Designing a nanobody against archaeal Csx3

The site considered here on Csx3, an archaeal CRISPR-associated protein, mixes acidic and hydrophobic side chains. A binder must therefore cover nonpolar surface without stripping water from carboxylates and leaving them unpaired.

Target sequence: MLSFKTRELDDFVLVHFEITSPIEPSILKSLKPPEVNPKKGVVLSGRGPVWLYGFLAHYYHPTAWVATYDPRLGAVVVQSHVPGVAPGDVFEINLEEVLV

Starting nanobody: QVQLQESGGGLVQPGGSLRLSCAASGFTLGDYGMSWVRQAPGEGREWVSYIRAKDGSTYYADSVKGRFTIARDNVKNTLYLLMDSLKSDDTAVYYCARLVAGPRTGPKIFSYAVWGQGTQVTVSS

A model of the two together, with the target as the first chain:
């Protein structure tokens, strides 16, 4: 099963997903990710397949910017519509503190 | 209990210097990114300086570069802001804040979990 948690912070919304049992790509046909404040950036986090990350990044493309969380690096910006935030920018998040 | 307490503010003449302190209790200051943020009368909060937890790298707003220095003392569990060449535009309440998110490269993206109560700095002749 696939579930989402969201946390709204000052400049972004964390969209965290959890996968508790195997998922098939066919779930994308009916998947409705959480709605978020489109004026903020989005950080995607969770352990899951590359095709889910691709889908989610595309789904959130209208938001200010999109980043993916890498445990080694932090949140890596992959897309941006706003000046001052560019793909390849990295910032740190204490995920455990955010997700409490 | 997690707390931040600022001190060291006051009245100073233009061109003067001050050192602000932020005593942390309930957590180890060196484990977290920390910022100084100021708020001038009638204005929103403005980020001033940031020190990164992992490597101690320091970052400054353009308005204070070359004049302000952020530092920390992990033995005393205290954050500092050393302010030189003060200008009237530096008049504000100065807060220290503990980050939950902060920049590594590129933009100044900040989120804070804990705030101090602030200390007033007034630069006036």

All structures and outcomes here are computed, and none is measured experimentally. Each candidate is built from and compared with the reference, the best design so far, initially the starting nanobody. Replacements are always in the binder, whose binding loops are CDR1 to CDR3. Numbering is sequential along each chain and follows no antibody scheme.

1. R98Y and P103K move a positive charge along CDR3 and remove a proline. The starting nanobody has no reliable placement on the target, so its contacts are unknown. What the pair does, basically, is reduce predicted binding. The placement stays uncertain, and neither replacement can be singled out.

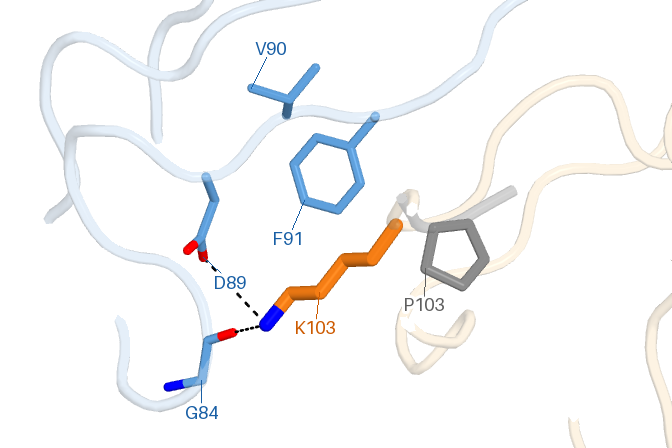
P103K near target G84, D89, V90 and F91, with the old side chain gray, the new one orange and target residues blue. Here and below, any dashes link polar atoms that lie close in one sampled model; the text goes by what most predictions agree on, which may be fewer bonds.

2. Y112R exchanges an aromatic CDR3 residue, with no established partner, for a cation. Carrying it, the modelled complex appears less stable than the reference. No dependable contacts emerge to explain why.

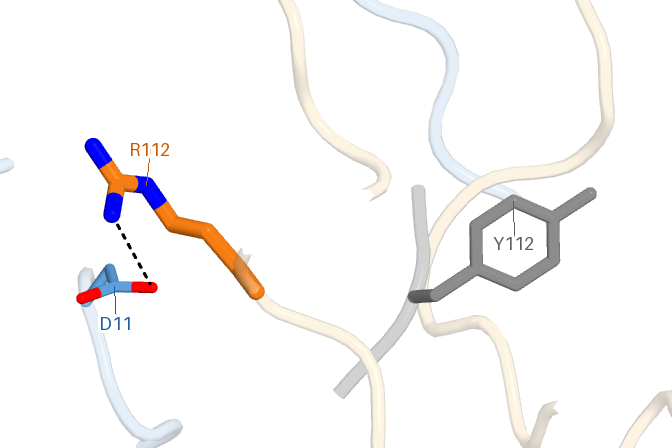
Y112R near target D11, with the old binder laid onto the new pose.

3. T105G removes a CDR3 side chain and S111T adds a methyl group to another, both at positions with unknown contacts. Relative to the reference, they make a poorer predicted binder. The docking remains unresolved, as does the cause.

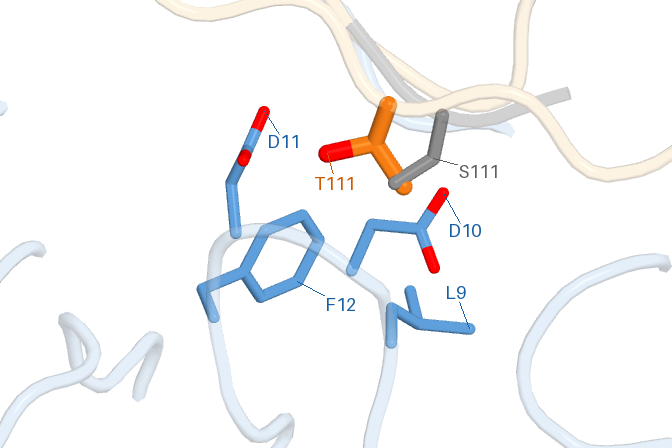
S111T beside target L9, D10, D11 and F12.

4. K54P puts a rigid proline in place of a CDR2 lysine with no assigned partner. In essence, it leaves predicted binding as it was. P54 only grazes target E92, and the replacement is not kept.

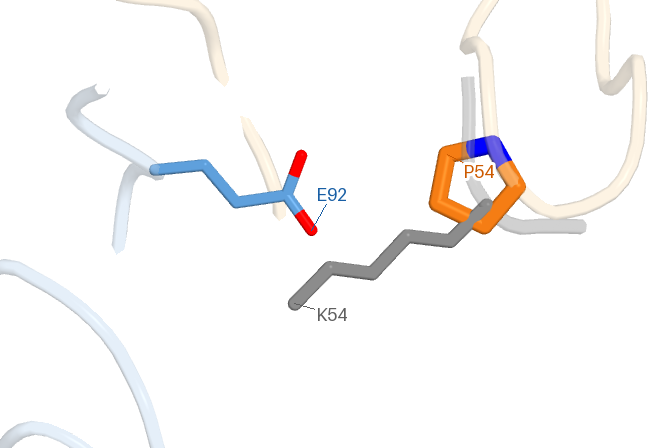
K54P beside target E92.

5. R104D reverses a charge in CDR3, where the arginine's contacts are undefined. With it, the computed complex appears less stable than the reference. Repulsion from the acidic site is plausible, but there is no trustworthy geometry to confirm it.

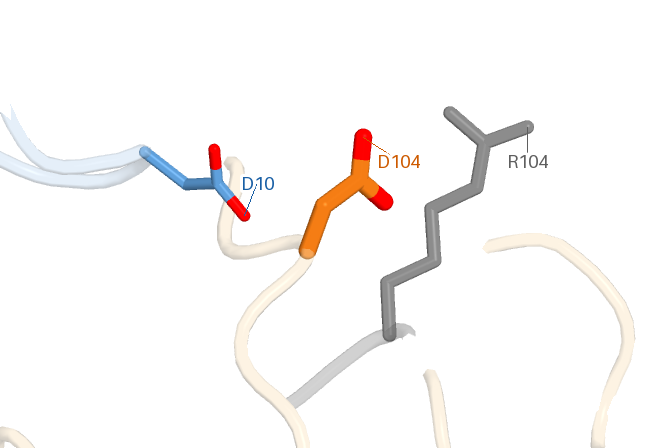
R104D near target D10, with the old binder superimposed on the new pose.

6. F110R trades a hydrophobic CDR3 ring, its surroundings unknown, for a charged group. Compared with the reference, this is predicted to be a poorer binder. It finds no settled position, so extra positive charge alone seems insufficient.

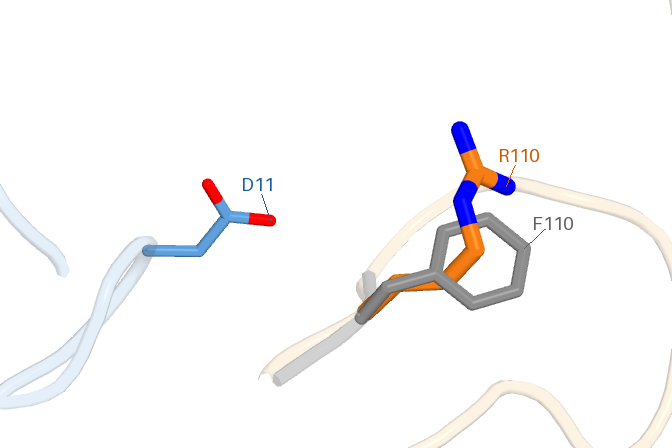
F110R near target D11.

7. R52N and K54M neutralize two CDR2 cations, neither with a known partner. Their net effect is to reduce predicted binding. Weaker attraction to the acidic surface could be responsible, although the placement is too uncertain to tell.

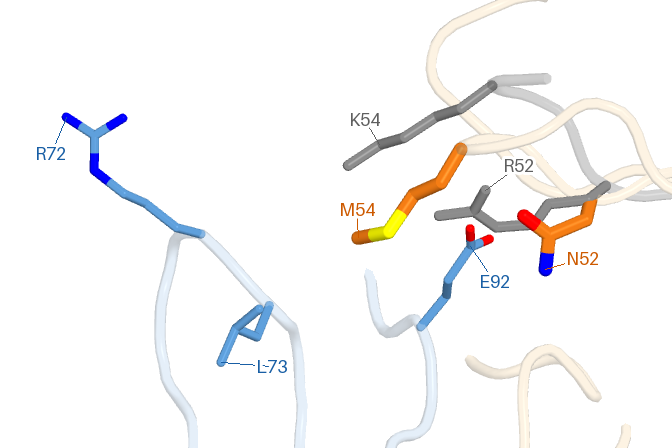
R52N and K54M near target R72, L73 and E92.

8. I109L shifts the branch point of a CDR3 side chain whose contacts are unresolved. Carrying it, the modelled complex appears less stable than the reference, still the starting nanobody. No reliable structure explains the loss.

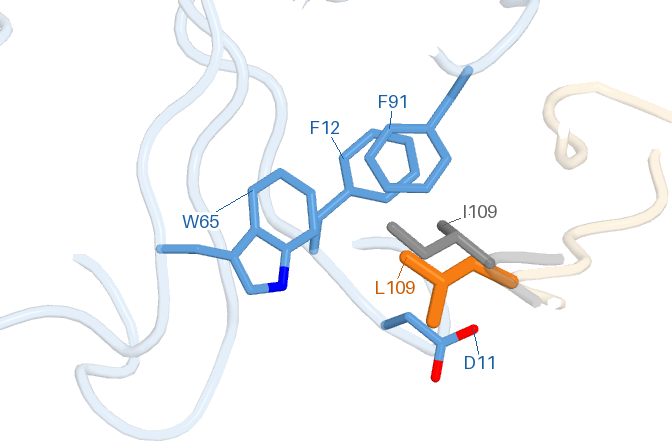
I109L near target D11, F12, W65 and F91.

9. V100N makes one CDR3 position polar, while R104K keeps another positive; neither old residue has defined contacts. Relative to the reference, they make a better predicted binder, and both are carried forward. The nanobody now docks in a definite way. N100 forms a backbone-to-backbone hydrogen bond with target N94 and rests against target V98. K104 bonds to the backbone of target L73, pairs backbones with target V90, and lies along target V90, F91 and E92. This suggests that CDR3 settles alongside a target strand, though the credit cannot be divided between the replacements.

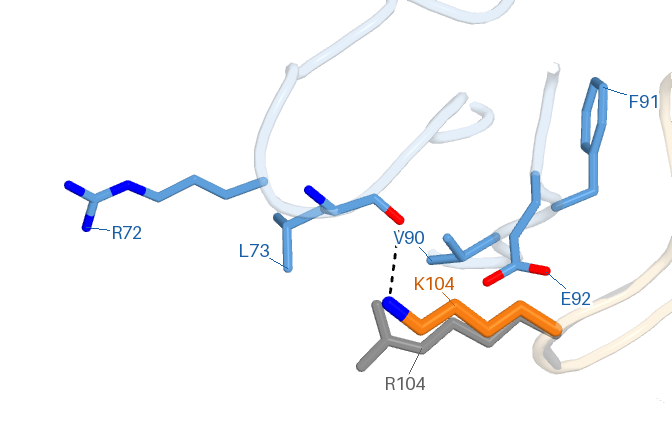
R104K with target R72, L73, V90, F91 and E92.

10. G102K and Y112R add two cations to CDR3. G102 pairs backbones with target E92, and the Y112 backbone bonds to target D10. What they do is sharply reduce predicted binding. The defined docking disappears. Position 102 may have little room for a side chain, but Y112R could also account for the loss.

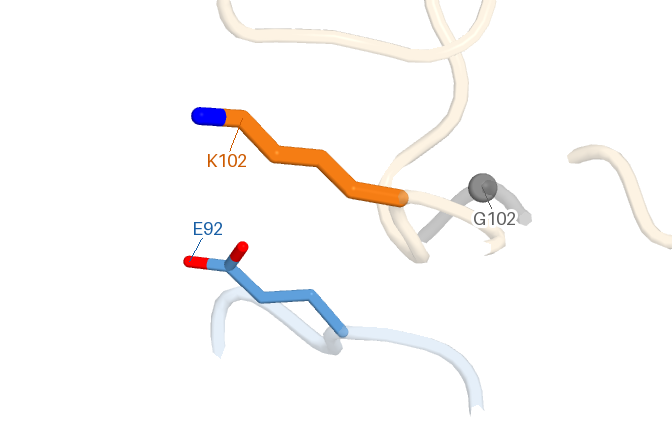
G102K beside target E92.

11. Y50V and R52K alter CDR2, where Y50 has no consistent target contact and R52 forms a salt bridge with target E92. With both, the modelled complex appears far less stable than the reference. Its geometry becomes uncertain. Lysine may not reproduce arginine's broad hydrogen-bonding group, or the tyrosine may support the binder's own loops.

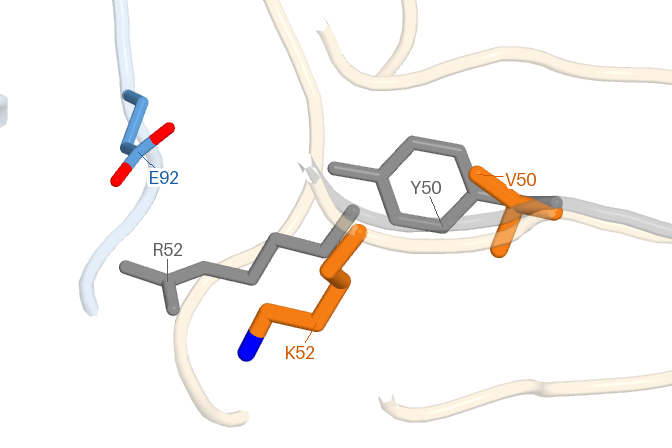
Y50V and R52K near target E92.

12. L99A shortens a CDR3 leucine that only brushes target E97. Relative to the reference, it makes a far better predicted binder and is kept. A99 has no persistent target contact, but binder F110 gains a backbone-to-backbone hydrogen bond with target D11. The benefit is probably indirect, with less bulk letting the loop seat more comfortably.

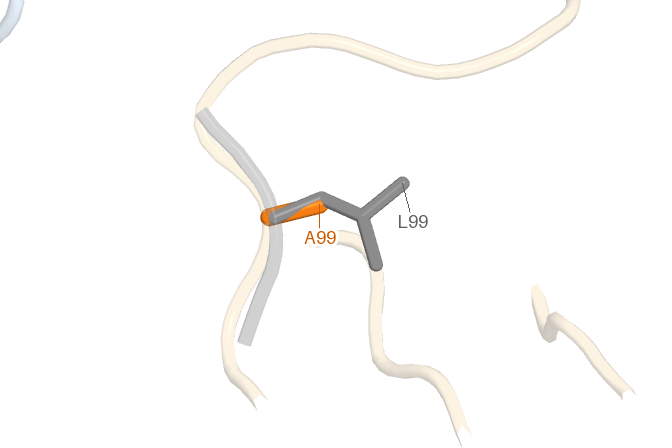
L99A, with no target residue close enough to be drawn.

13. Y112R is now applied to the reference containing A99, where the tyrosine's backbone bonds to target D10. Its effect is to reduce predicted binding greatly. R112 forms a salt bridge with D10, but binder N100 loses its packing against target E97, and binder F110 loses its backbone bond to target D11. The new ion pair apparently cannot repay the disturbance elsewhere in the loop.

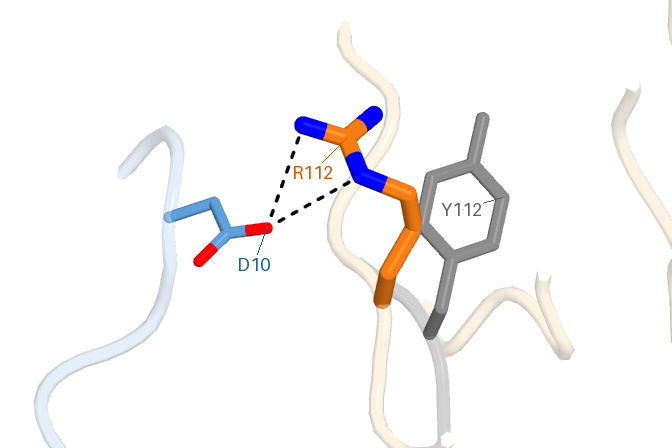
Y112R beside target D10.

14. G106S adds a small polar side chain to a CDR3 glycine in glancing contact with target D89 and V90. Carrying it, the computed complex appears more stable, and this candidate becomes the reference. S106 pairs backbones with target V90, perhaps because serine restricts a flexible turn. The binder's N100 packing against target E97 and its F110 bond to target D11 vanish here too, so losing them does not by itself decide an outcome.

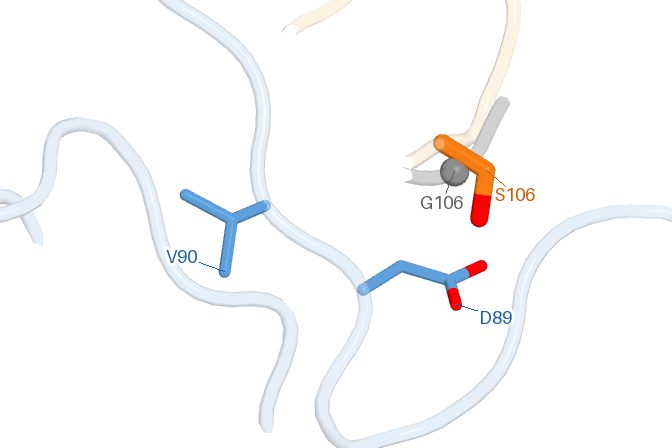
G106S beside target D89 and V90.

15. Y112R is made with S106 in place, the tyrosine's backbone still bonding to target D10. Against the reference, it gives a far poorer predicted binder. R112 keeps that bond, but the nanobody shifts and its K104 no longer lies against target E92. The aromatic ring may help hold CDR3 in shape, even though the contact with the target is through backbone.

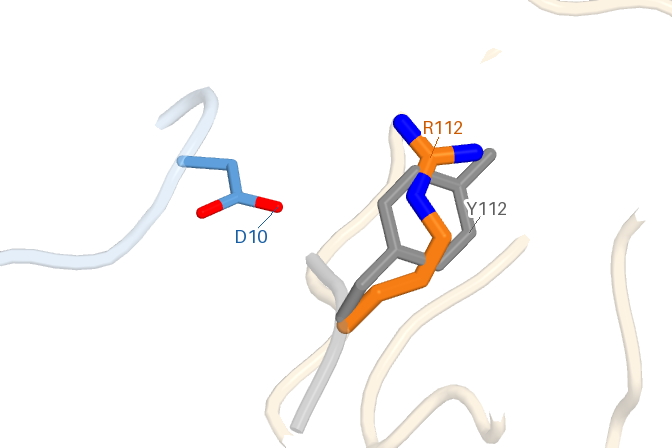
Y112R and target D10.

16. T105L replaces a CDR3 threonine that pairs backbones with target V90 and also bonds to that backbone through its hydroxyl. What it does, basically, is cut predicted binding steeply. L105 keeps the backbone pairing and presses against V90, while binder N100 regains contact with target E97. This packing seems a poor substitute for the lost hydroxyl bond.

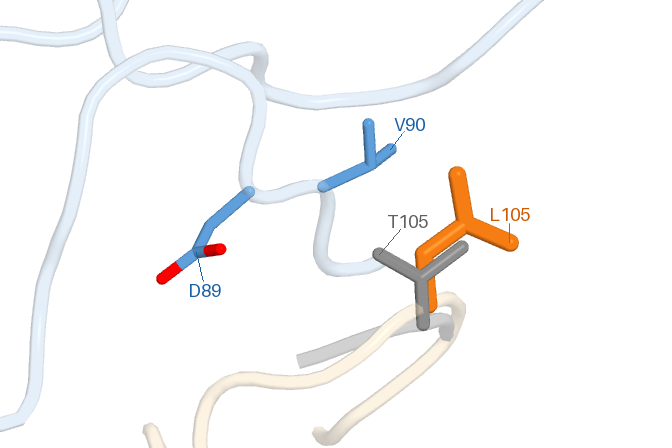
T105L beside target D89 and V90.

17. D31N neutralizes a CDR1 residue with no lasting target contact, and P107A removes a CDR3 ring that rests against target V85 and D89. Carrying both, the modelled complex appears more stable than the reference, and both are kept. N31 still has no regular partner, A107 retains the proline's neighbours, and binder F110 recovers its backbone bond with target D11. Reduced charge repulsion or a more relaxed turn could explain the gain, but the two are not separated.

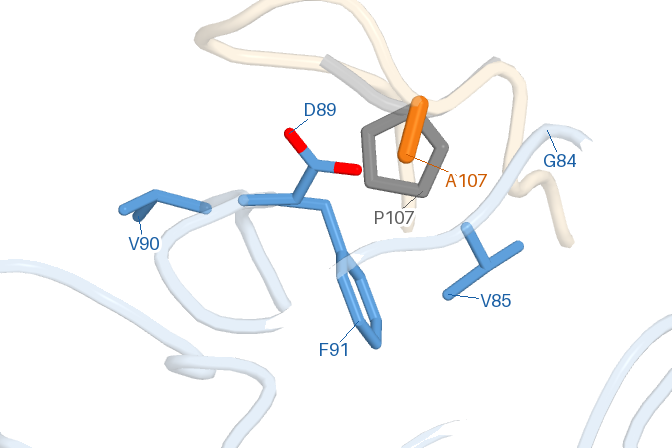
P107A with target G84, V85, D89, V90 and F91.

The best design overall is candidate 17, which carries D31N, L99A, V100N, R104K, G106S and P107A. Its interface is confidently modelled, and it is predicted to bind far better than the starting nanobody.

Final sequence: QVQLQESGGGLVQPGGSLRLSCAASGFTLGNYGMSWVRQAPGEGREWVSYIRAKDGSTYYADSVKGRFTIARDNVKNTLYLLMDSLKSDDTAVYYCARANAGPKTSAKIFSYAVWGQGTQVTVSS

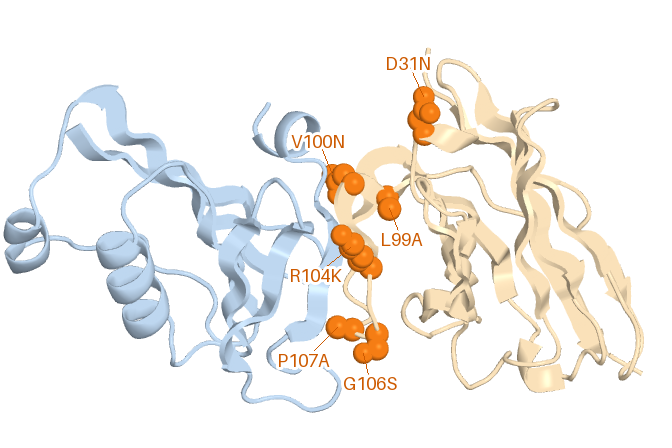
The whole final complex, with the target pale blue, the binder pale orange and side chains that differ from the start as orange spheres.

The predictions favor a CDR3 that meets Csx3 largely through backbone hydrogen bonds. Binder N100 pairs with target N94, G102 with target E92, and K104 and T105 with target V90. Further along, the backbones of binder F110 and Y112 engage target D11 and D10, respectively.

Side chains complete the fit. The favored binder has lysine at 104 reaching the backbone of target L73, threonine at 105 bonding to that of target V90, and serine at 106, which in the final model bonds to target D89. Nonpolar A101 covers target F12 and I93, while I109 covers target F12, W65, V85 and F91. Binder R52 and R98 form salt bridges with target E92 and E97, respectively. Alanine is preferred to leucine at 99 and is accommodated at 107.

The predictions argue against arginine at binder position 112 and leucine at 105. Less directly, because the evidence comes from paired replacements or uncertain placements, they discourage an acid at 104 and the replacements tried at R52, R98, G102, I109 and F110. On this acidic site, they favor preserving the loop's fit and hydrogen bonds over simply adding positive charge.